# Side-chain swaps in an antibody Fv against HDC06929

The target is HDC06929, from Drosophilinae.

Target sequence: MFPDLPQKPPRTLRYVEKAFDLVKSKKHVRDVVILNESGHPVMSTMDREDAVQFSGPFQAIRGRLERGMSKIDPTDELLMLRIRTRTNEVLLVPDSKITLLVVQNAHDYFEK

Starting Fv, numbered sequentially along each chain: VH: EVTLKESGPALVKPTQTLTLTCTFSGFPLSIKEVQVGWIRQPPGKALEWLANIYLFGSEDYNPSLKNRLTISKDTSKNQVVLTMTNMDPVDTATYYCARIRRHGLSVWGQGTMVTVSS VL: DIQMTQSPSSLSASVGDRVTITCLASEDIFKYLAWYQQKPGKAPKLLIYAASTLQSGVPSRFSGSGSGTDYTLTISSLQPEDFATYYCQQKSNRLYTFGGGTKVEIK

Predicted complex (target, then binder):
């Protein structure tokens, strides 16, 4: 039982909203997408069509990685996928019934 | 296919609040599914970004104007609303709404001229 | 905030000339740069996105290039309909900034 539930939207929704806004506010972050279990964007800085098209390949890579990891060590769990390209860094973070996808600029550790 | 149209007053007095509306039309797109930004342009001057509103209703504002701006969605009317408080003659400009895509501001409204004078 | 410095502020050129407009960002924008054309009395039109990708329907005489902080719009053979003001805009974050614009006048 969760203590001190608000009379407003469910605490889970408010938690997800705050996490979205926090990640969105970081300087190097270009886009943030939260996907439900069906892979549909429920919060996004991208247009809905863009979010679906962009997230698809990374969800597919995630699925193959999770299956492969289970064959190697079934006691292990994928916590985060980070893909670095020349212009982008894409982070995919599974979290229970949602998936957080972050697109950020690739220069975080090269500057200065 | 998607078209946007700005509407609002052509003349506003100093200190008044400006309210502008961006209406989506053309095909069965809901404002819930699109992202919208507002941009202004004083006569003969450069474009200035004002605010964006995103899929869930999250917002970003131009930091130099953030205390004067509010952006919101009215899903029942398929509209985005921009409010700008304490108008001044320097705010005289053409105001545009535009659809936000990953690639840029691909669809723009025709713009609405707002003059701020006594 | 990321500042965008666009140069020149204006230029005059003859039909057929090669025209180059530059845009400098105050920090690396990772090619998240768009170019817009605005004719008098009209809304801006997206020409180029991702620094070098032509928007559909834009003539091939327009091209974009650059990386890091330095970006360039080139018109390879200026046409009379290219009289307009051109703006760059960074999109590497969500606090969009535009360059000051370059007015291109045809002699």
């Amino acid at each position: 039982m969760f203590p001190d539930l608000p009379q407003k939207p469910p605490r889970t929704l408010r938690y997800v909203e705050k996490a979205f806004d926090l990640v969105k506010s970081k300087k190097h972050v270009r886009d943030v997408v939260i996907l439900n279990e069906s892979g549909h964007p429920v919060m996004s800085t991208m247009d809905r069509e863009d979010a679906v098209q962009f997230s698809g390949p990374f969800q597919a890579i995630r699925g193959r990685l999770e299956r492969g990891m289970s064959k190697i060590d079934p006691t292990d769990e994928l916590l985060m996928l980070r893909i670095r390209t020349r212009t982008n860094e894409v982070l995919l973070v599974p979290d229970s019934k949602i998936t957080l996808l972050v697109v950020q600029n690739a220069h975080d550790y090269f500057e200065k | 296919e998607v078209t946007l149209k700005e509407s609002g007053p052509a003349l506003v007095k100093p200190t008044q609040t400006l309210t502008l509306t961006c209406t989506f039309s053309g095909f069965p797109l809901s404002i819930k599914e699109v992202q919208v930004g507002w941009i202004r342009q004083p006569p003969g001057k450069a474009l200035e970004w004002l605010a964006n509103i995103y899929l869930f209703g999250s917002e970003d504002y131009n930091p130099s104007l953030k205390n004067r701006l509010t952006i919101s969605k009215d899903t029942s009317k398929n509209q985005v609303v921009l409010t700008m408080t304490n108008m001044d003659p320097v705010d005289t400009a053409t105001y545009y709404c535009a659809r936000i895509r990953r690639h840029g501001l691909s669809v723009w409204g025709q713009g609405t001229m707002v003059t701020v004078s006594s | 905030d990321i500042q965008m410095t666009q140069s020149p502020s204006s230029l005059s050129a003859s039909v057929g000339d090669r025209v180059t407009i530059t845009c400098l960002a105050s920090e690396d924008i990772f090619k998240y740069l768009a170019w817009y054309q605005q004719k008098p009395g009209k809304a801006p039109k997206l020409l180029i996105y991702a620094a070098s990708t032509l928007q559909s329907g834009v003539p091939s005489r327009f091209s974009g290039s650059g990386s890091g902080t330095d970006y360039t719009l080139t018109i390879s053979s200026l046409q009379p309909e290219d009289f307009a003001t051109y703006y760059c805009q960074q999109k590497s974050n969500r606090l969009y900034t535009f360059g000051g614009g370059t007015k291109v006048e045809i002699k």

None of these binders has been made or assayed; structures and outcomes alike are computed.

## CDR-H2 and the first loop of each chain

The first candidate is H:Phe56→Gly, at a CDR-H2 position where the ring rests on target Met43 (binder residues carry H: or L:, target residues no prefix). Predicted binding shows a large gain over the starting design. The glycine only grazes Val42 and Met43, while H:Tyr54 reaches Lys24 and H:Arg101 adds a salt bridge to Asp47. Removing the ring probably lets the surrounding loops settle closer. This becomes the working design.

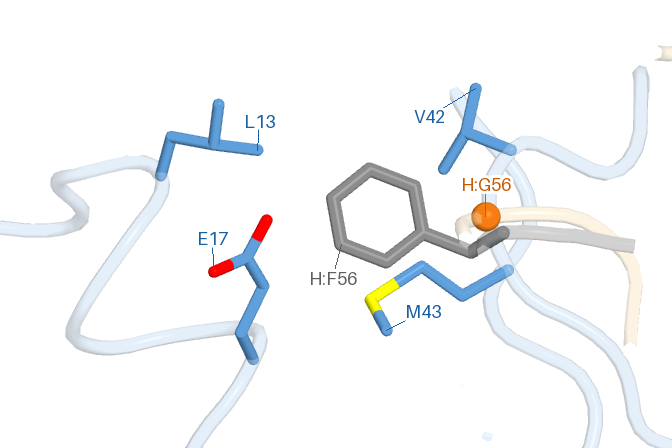
H:Phe56→Gly is shown with the old residue in gray, the new in orange, and target Leu13, Glu17, Val42 and Met43 in blue. Throughout, dashed lines are the polar contacts of just the one model drawn; the discussion ignores those that don't recur across predictions.

Next comes H:Ile100→Val/L:Tyr32→Gln. The CDR-H3 isoleucine hardly meets Asp47, while the CDR-L1 tyrosine lies against Arg30 and hydrogen-bonds to Asn88. The pair leaves the modelled hold tighter, and both swaps are carried forward. The glutamine packs against Arg30 and hydrogen-bonds to it, L:Phe30 trades Thr87 for His28, and H:Leu55 gains Met43, though H:Tyr54 loses Lys24. The valine remains peripheral, but neither swap can be credited alone.

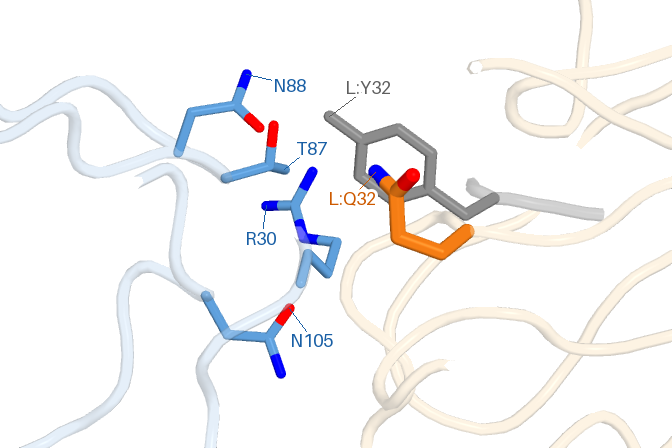
L:Tyr32→Gln is shown with target Arg30, Thr87, Asn88 and Asn105.

H:Val34→His changes a CDR-H1 residue that only brushes Asp47. Its predicted effect, judged against the working design, is neutral, so valine stays. Histidine engages Asp47 no further, and new salt bridges from H:Glu33 to Arg48 and L:Glu27 to Lys27 bring no evident benefit.

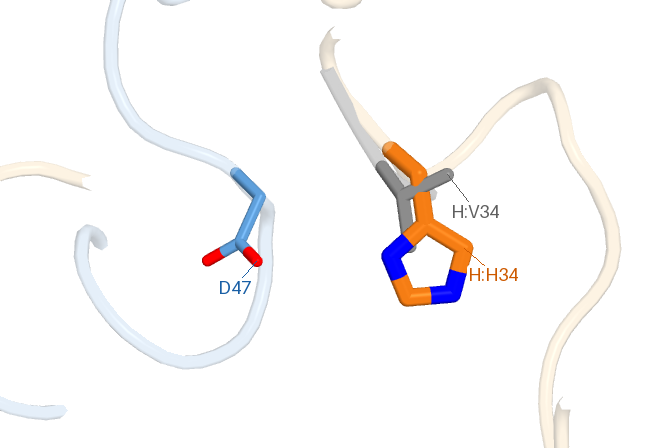
H:Val34→His is shown beside target Asp47.

H:Leu55→Asp/L:Phe30→Tyr alters two packing residues. The leucine contacts the run from Pro41 to Ser44, plus Arg48, and the phenylalanine lies against His28, Asn105, Ala106 and His107. Computed binding comes out as a loss. Tyrosine preserves the ring's contacts, whereas aspartate keeps only a backbone hydrogen bond with Ser44. Lost leucine packing is a plausible cause, though the pair does not isolate it.

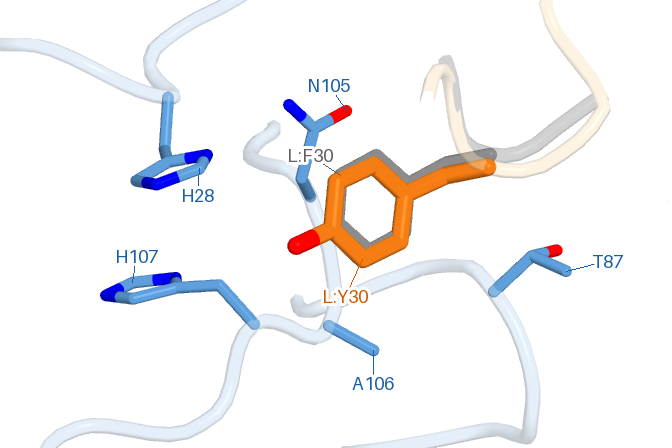
L:Phe30→Tyr is shown among target His28, Thr87, Asn105, Ala106 and His107.

H:Gly56→Ser/L:Phe30→Asn replaces that same ring, along with the glycine skirting Val42 and Met43. It leaves the predicted hold far looser. Asparagine touches Thr87 in place of the ring's partners, and serine meets Met43. H:Leu55 slips off Val42 and Met43, and H:Arg101 loses its bridge to Asp47. Both the missing aromatic surface and renewed crowding in CDR-H2 may contribute.

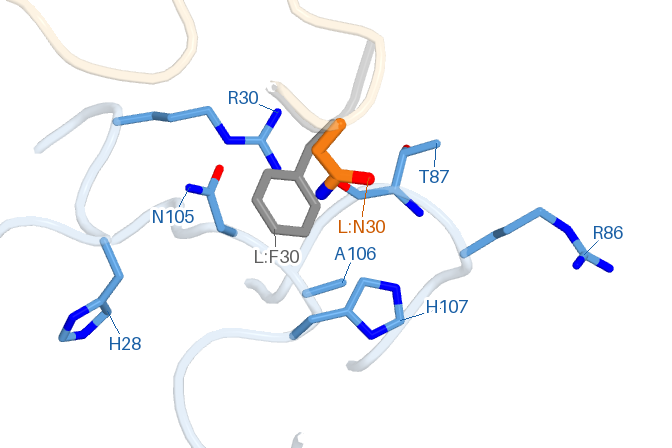
L:Phe30→Asn is shown with nearby target residues including His28, Thr87, Asn105 and His107.

## The light chain around target Lys24 and Arg30

In H:Tyr54→Glu/L:Arg94→Asp, the outgoing tyrosine sits on Thr45. The CDR-L3 arginine hydrogen-bonds to the backbones of Lys24 and Val29 and lies along Lys24, Arg30 and Thr45. The computed effect on binding is a large reduction. The complex cannot be placed reliably, so there are no new contacts from which to read a cause.

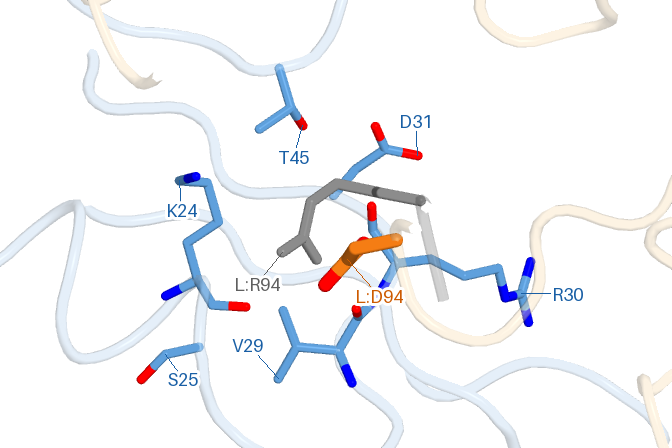
L:Arg94→Asp is laid onto the earlier design's pose, near target Lys24, Val29, Arg30 and Thr45.

L:Arg94→Glu changes that arginine alone, reversing a positive charge that sits close to the like charge of Lys24. Predicted binding registers a loss. Glutamate does form a salt bridge with Lys24 and touches Ser25, but the arginine's backbone bonds vanish, as does the bond from H:Glu59 to Lys24. A carboxylate cannot donate hydrogen bonds to carbonyls, and those bonds seem to outweigh the charge pairing.

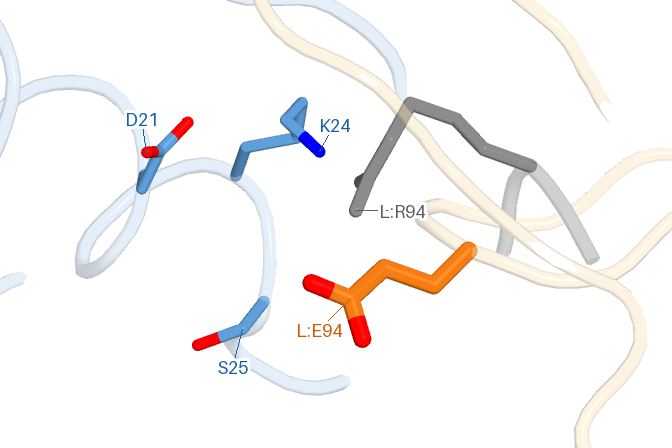
L:Arg94→Glu is shown with target Asp21, Lys24 and Ser25, the old binder laid onto the new pose.

L:Gln32→Trp replaces the amide that lies on Arg30 and hydrogen-bonds to it. The swap leaves the modelled hold looser. Tryptophan still meets Arg30 but makes no hydrogen bond, L:Phe30 loses His28, and H:Leu55 loses Val42 and Met43. The bulky indole may shift how the Fv sits.

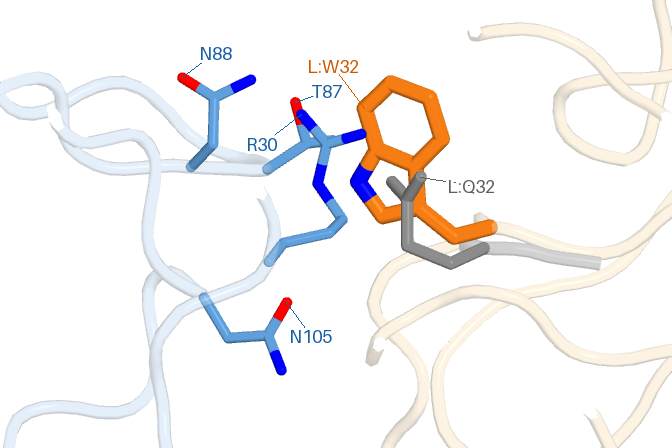
L:Gln32→Trp is shown with target Arg30, Thr87, Asn88 and Asn105.

L:Ser92→Asp changes a residue whose backbone hydrogen-bonds to Asn105. The expected effect on binding is neutral, and serine stays. Aspartate also bonds to Asn105, which may explain the tolerance. H:Leu55 loses Val42 and Met43 here too, so that change need not signal a penalty.

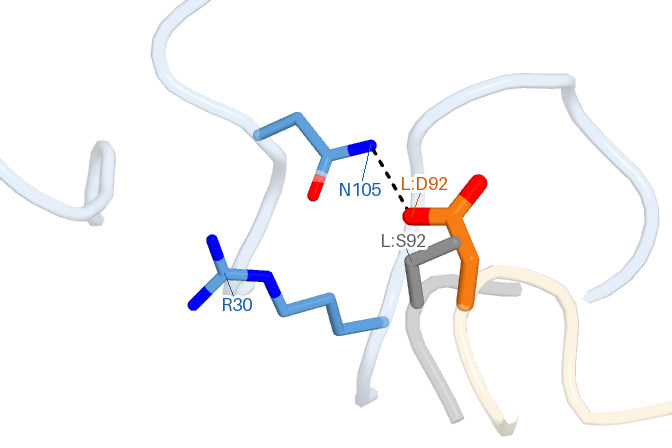
L:Ser92→Asp is shown beside target Arg30 and Asn105.

## The heavy chain along the acidic patch

H:Val34→Thr/H:Arg102→Lys involves the valine at the edge of Asp47 and a CDR-H3 arginine lying against Met46, Asp50 and Phe54. Predicted binding shows parity with the working design, which is unchanged. Threonine stays marginal, while lysine reproduces the packing and the backbone hydrogen bond to Asp50. Either long, basic side chain apparently serves.

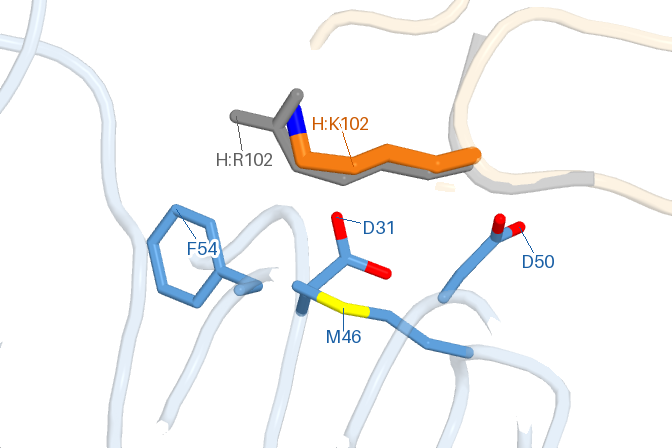
H:Arg102→Lys is shown with target Asp31, Met46, Asp50 and Phe54.

H:Val34→Lys/H:Arg99→Asn changes the same valine and an arginine that forms salt bridges with Asp47 and Glu49. It leaves the computed hold about as it was, and neither swap is kept. Both new residues merely skim Asp47, and H:Glu33 loses its backbone bond with Arg48. The contacts do not explain why this costs so little, although the lysine does preserve the net charge.

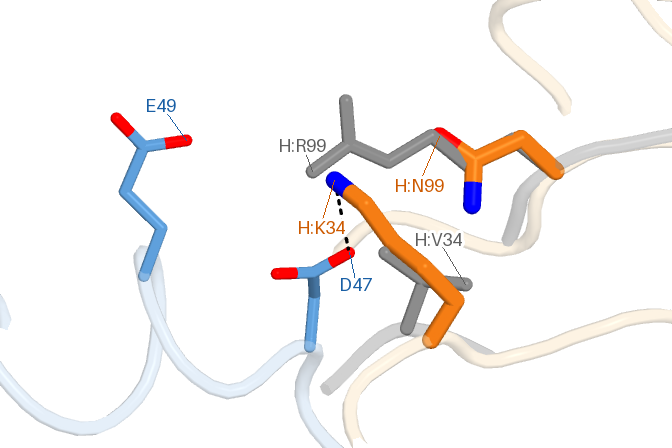
H:Val34→Lys/H:Arg99→Asn is shown near target Asp47 and Glu49.

H:Arg101→Glu reverses a charge that pairs with Asp47, Glu49 and Asp50. The predicted effect is a reduction in binding. Glutamate sits close to the carboxylates of Asp47 and Asp50, and H:Arg99 loses its bridge to Glu49. Exchanging attraction for repulsion is the likely reason.

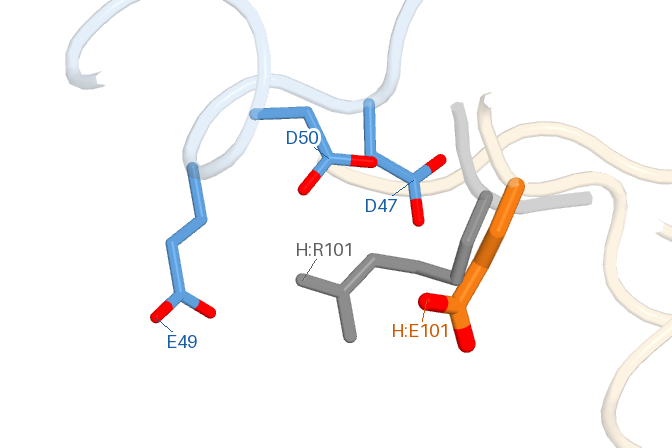
H:Arg101→Glu is shown with target Asp47, Glu49 and Asp50.

H:Gln35→Asn shortens a CDR-H1 amide that contacts Thr45, Met46 and Asp47 and bonds to the Met46 backbone. Modelled binding shows a gain, and the swap joins the working design. Asparagine bonds to the Thr45 backbone instead and still rests on Asp47. Its shorter reach may suit this close-lying loop, though the contacts are no full explanation: H:Leu55 loses its packing against Ser44, and L:Gln32 its hydrogen bond to Arg30.

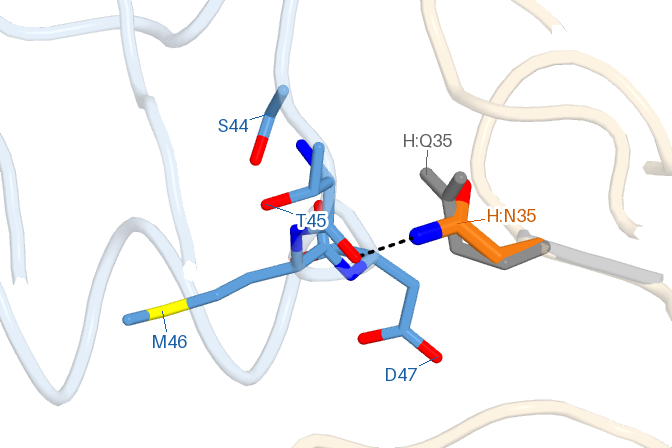
H:Gln35→Asn is shown along target Ser44, Thr45, Met46 and Asp47.

## Contacts across both chains

L:Gln32→Asp/L:Arg94→Asp replaces the glutamine resting on Arg30 and the arginine bonded to the Lys24 and Val29 backbones. The pair leaves the predicted hold far looser. The Fv adopts a different pose, with L:Asp32 just reaching Arg86 and L:Asp94 engaging Arg30 and His107. Losing the arginine's backbone bonds probably helps unseat it, though both swaps may matter.

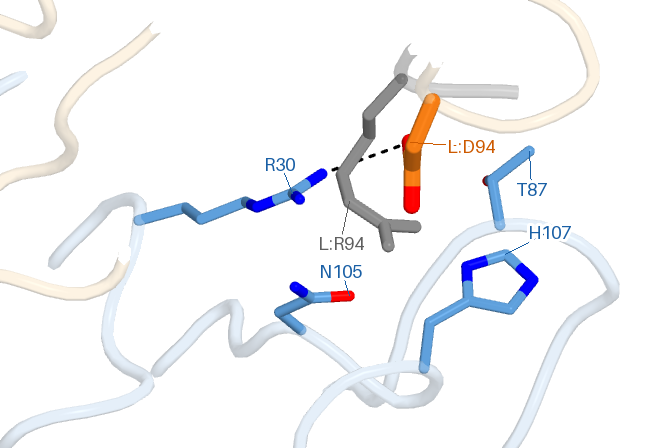
L:Arg94→Asp is shown with target Arg30, Thr87, Asn105 and His107, the old binder laid onto the new pose.

H:Leu55→Lys changes the leucine now lying against Pro41, Val42, Met43 and Arg48. The computed effect on binding is a reduction. Lysine keeps Pro41, Val42 and the backbone bond with Ser44 but gives up Met43 and Arg48. Together with the earlier aspartate, this suggests that the largely nonpolar patch prefers a hydrophobic side chain to either charge.

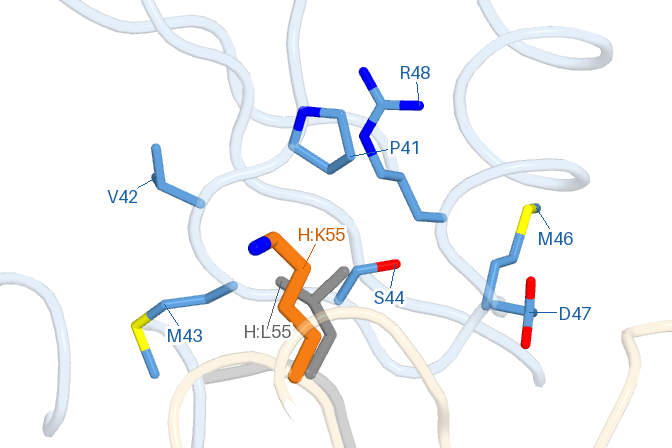
H:Leu55→Lys is shown with nearby target residues including Pro41, Val42, Met43, Ser44 and Arg48.

H:Arg101→His/L:Ser92→Tyr replaces the arginine bridging Asp47, Glu49 and Asp50, and the serine bonded to Asn105. Predicted binding shows a loss against the working design. Histidine touches and hydrogen-bonds to Asp50 alone, tyrosine does the same with Asn105, and L:Phe30 loses His28 and Ala106. The missing salt bridges are a likely cost, as with glutamate, but the tyrosine's bulk could contribute.

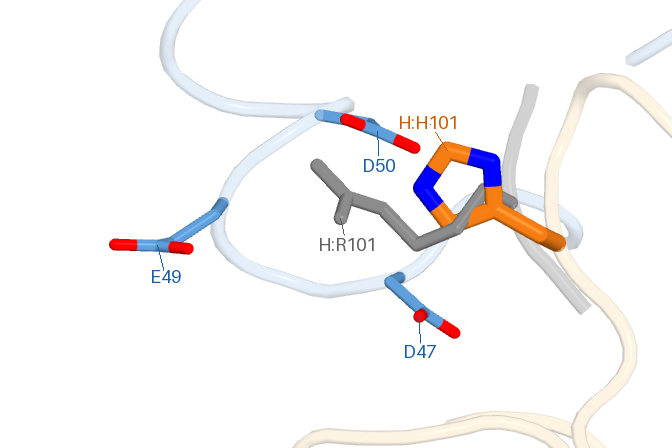
H:Arg101→His is shown with target Asp47, Glu49 and Asp50.

## The whole interface

The best of the series carries H:Gln35→Asn/H:Phe56→Gly/H:Ile100→Val/L:Tyr32→Gln and is predicted to bind far better than the start, with a confidently modelled interface.

Its sequence: VH: EVTLKESGPALVKPTQTLTLTCTFSGFPLSIKEVNVGWIRQPPGKALEWLANIYLGGSEDYNPSLKNRLTISKDTSKNQVVLTMTNMDPVDTATYYCARVRRHGLSVWGQGTMVTVSS VL: DIQMTQSPSSLSASVGDRVTITCLASEDIFKQLAWYQQKPGKAPKLLIYAASTLQSGVPSRFSGSGSGTDYTLTISSLQPEDFATYYCQQKSNRLYTFGGGTKVEIK

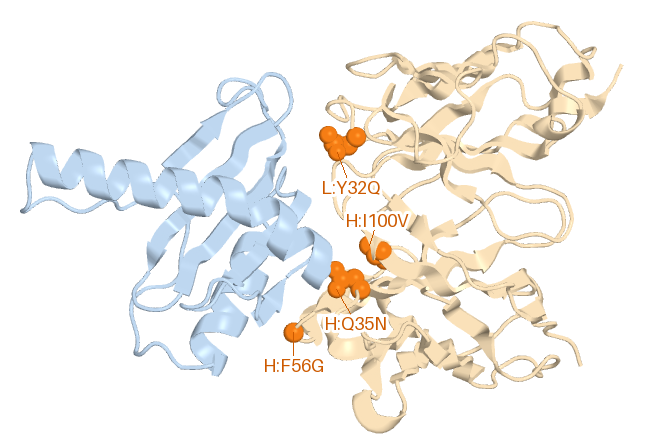
The whole final complex is shown with the target in pale blue, the binder in pale orange, and side chains that differ from the start as orange spheres.

The predictions favor an interface carried by H:Arg101 against the acidic Asp47, Glu49 and Asp50, by hydrophobic H:Leu55 over Pro41 to Met43, and by L:Arg94 donating hydrogen bonds to the Lys24 and Val29 backbones. Around these they favor compact residues: glycine at H:56, asparagine at H:35, and glutamine over tryptophan at L:32. An aromatic ring at L:30 and a long basic side chain at H:102 also appear suitable, though that evidence comes only from paired swaps. H:34 tolerates varied side chains.

The changes to avoid, by these predictions, are bulk at H:56, charge at H:55, and acids at H:101 or L:94, even where a nearby target lysine offers a salt bridge.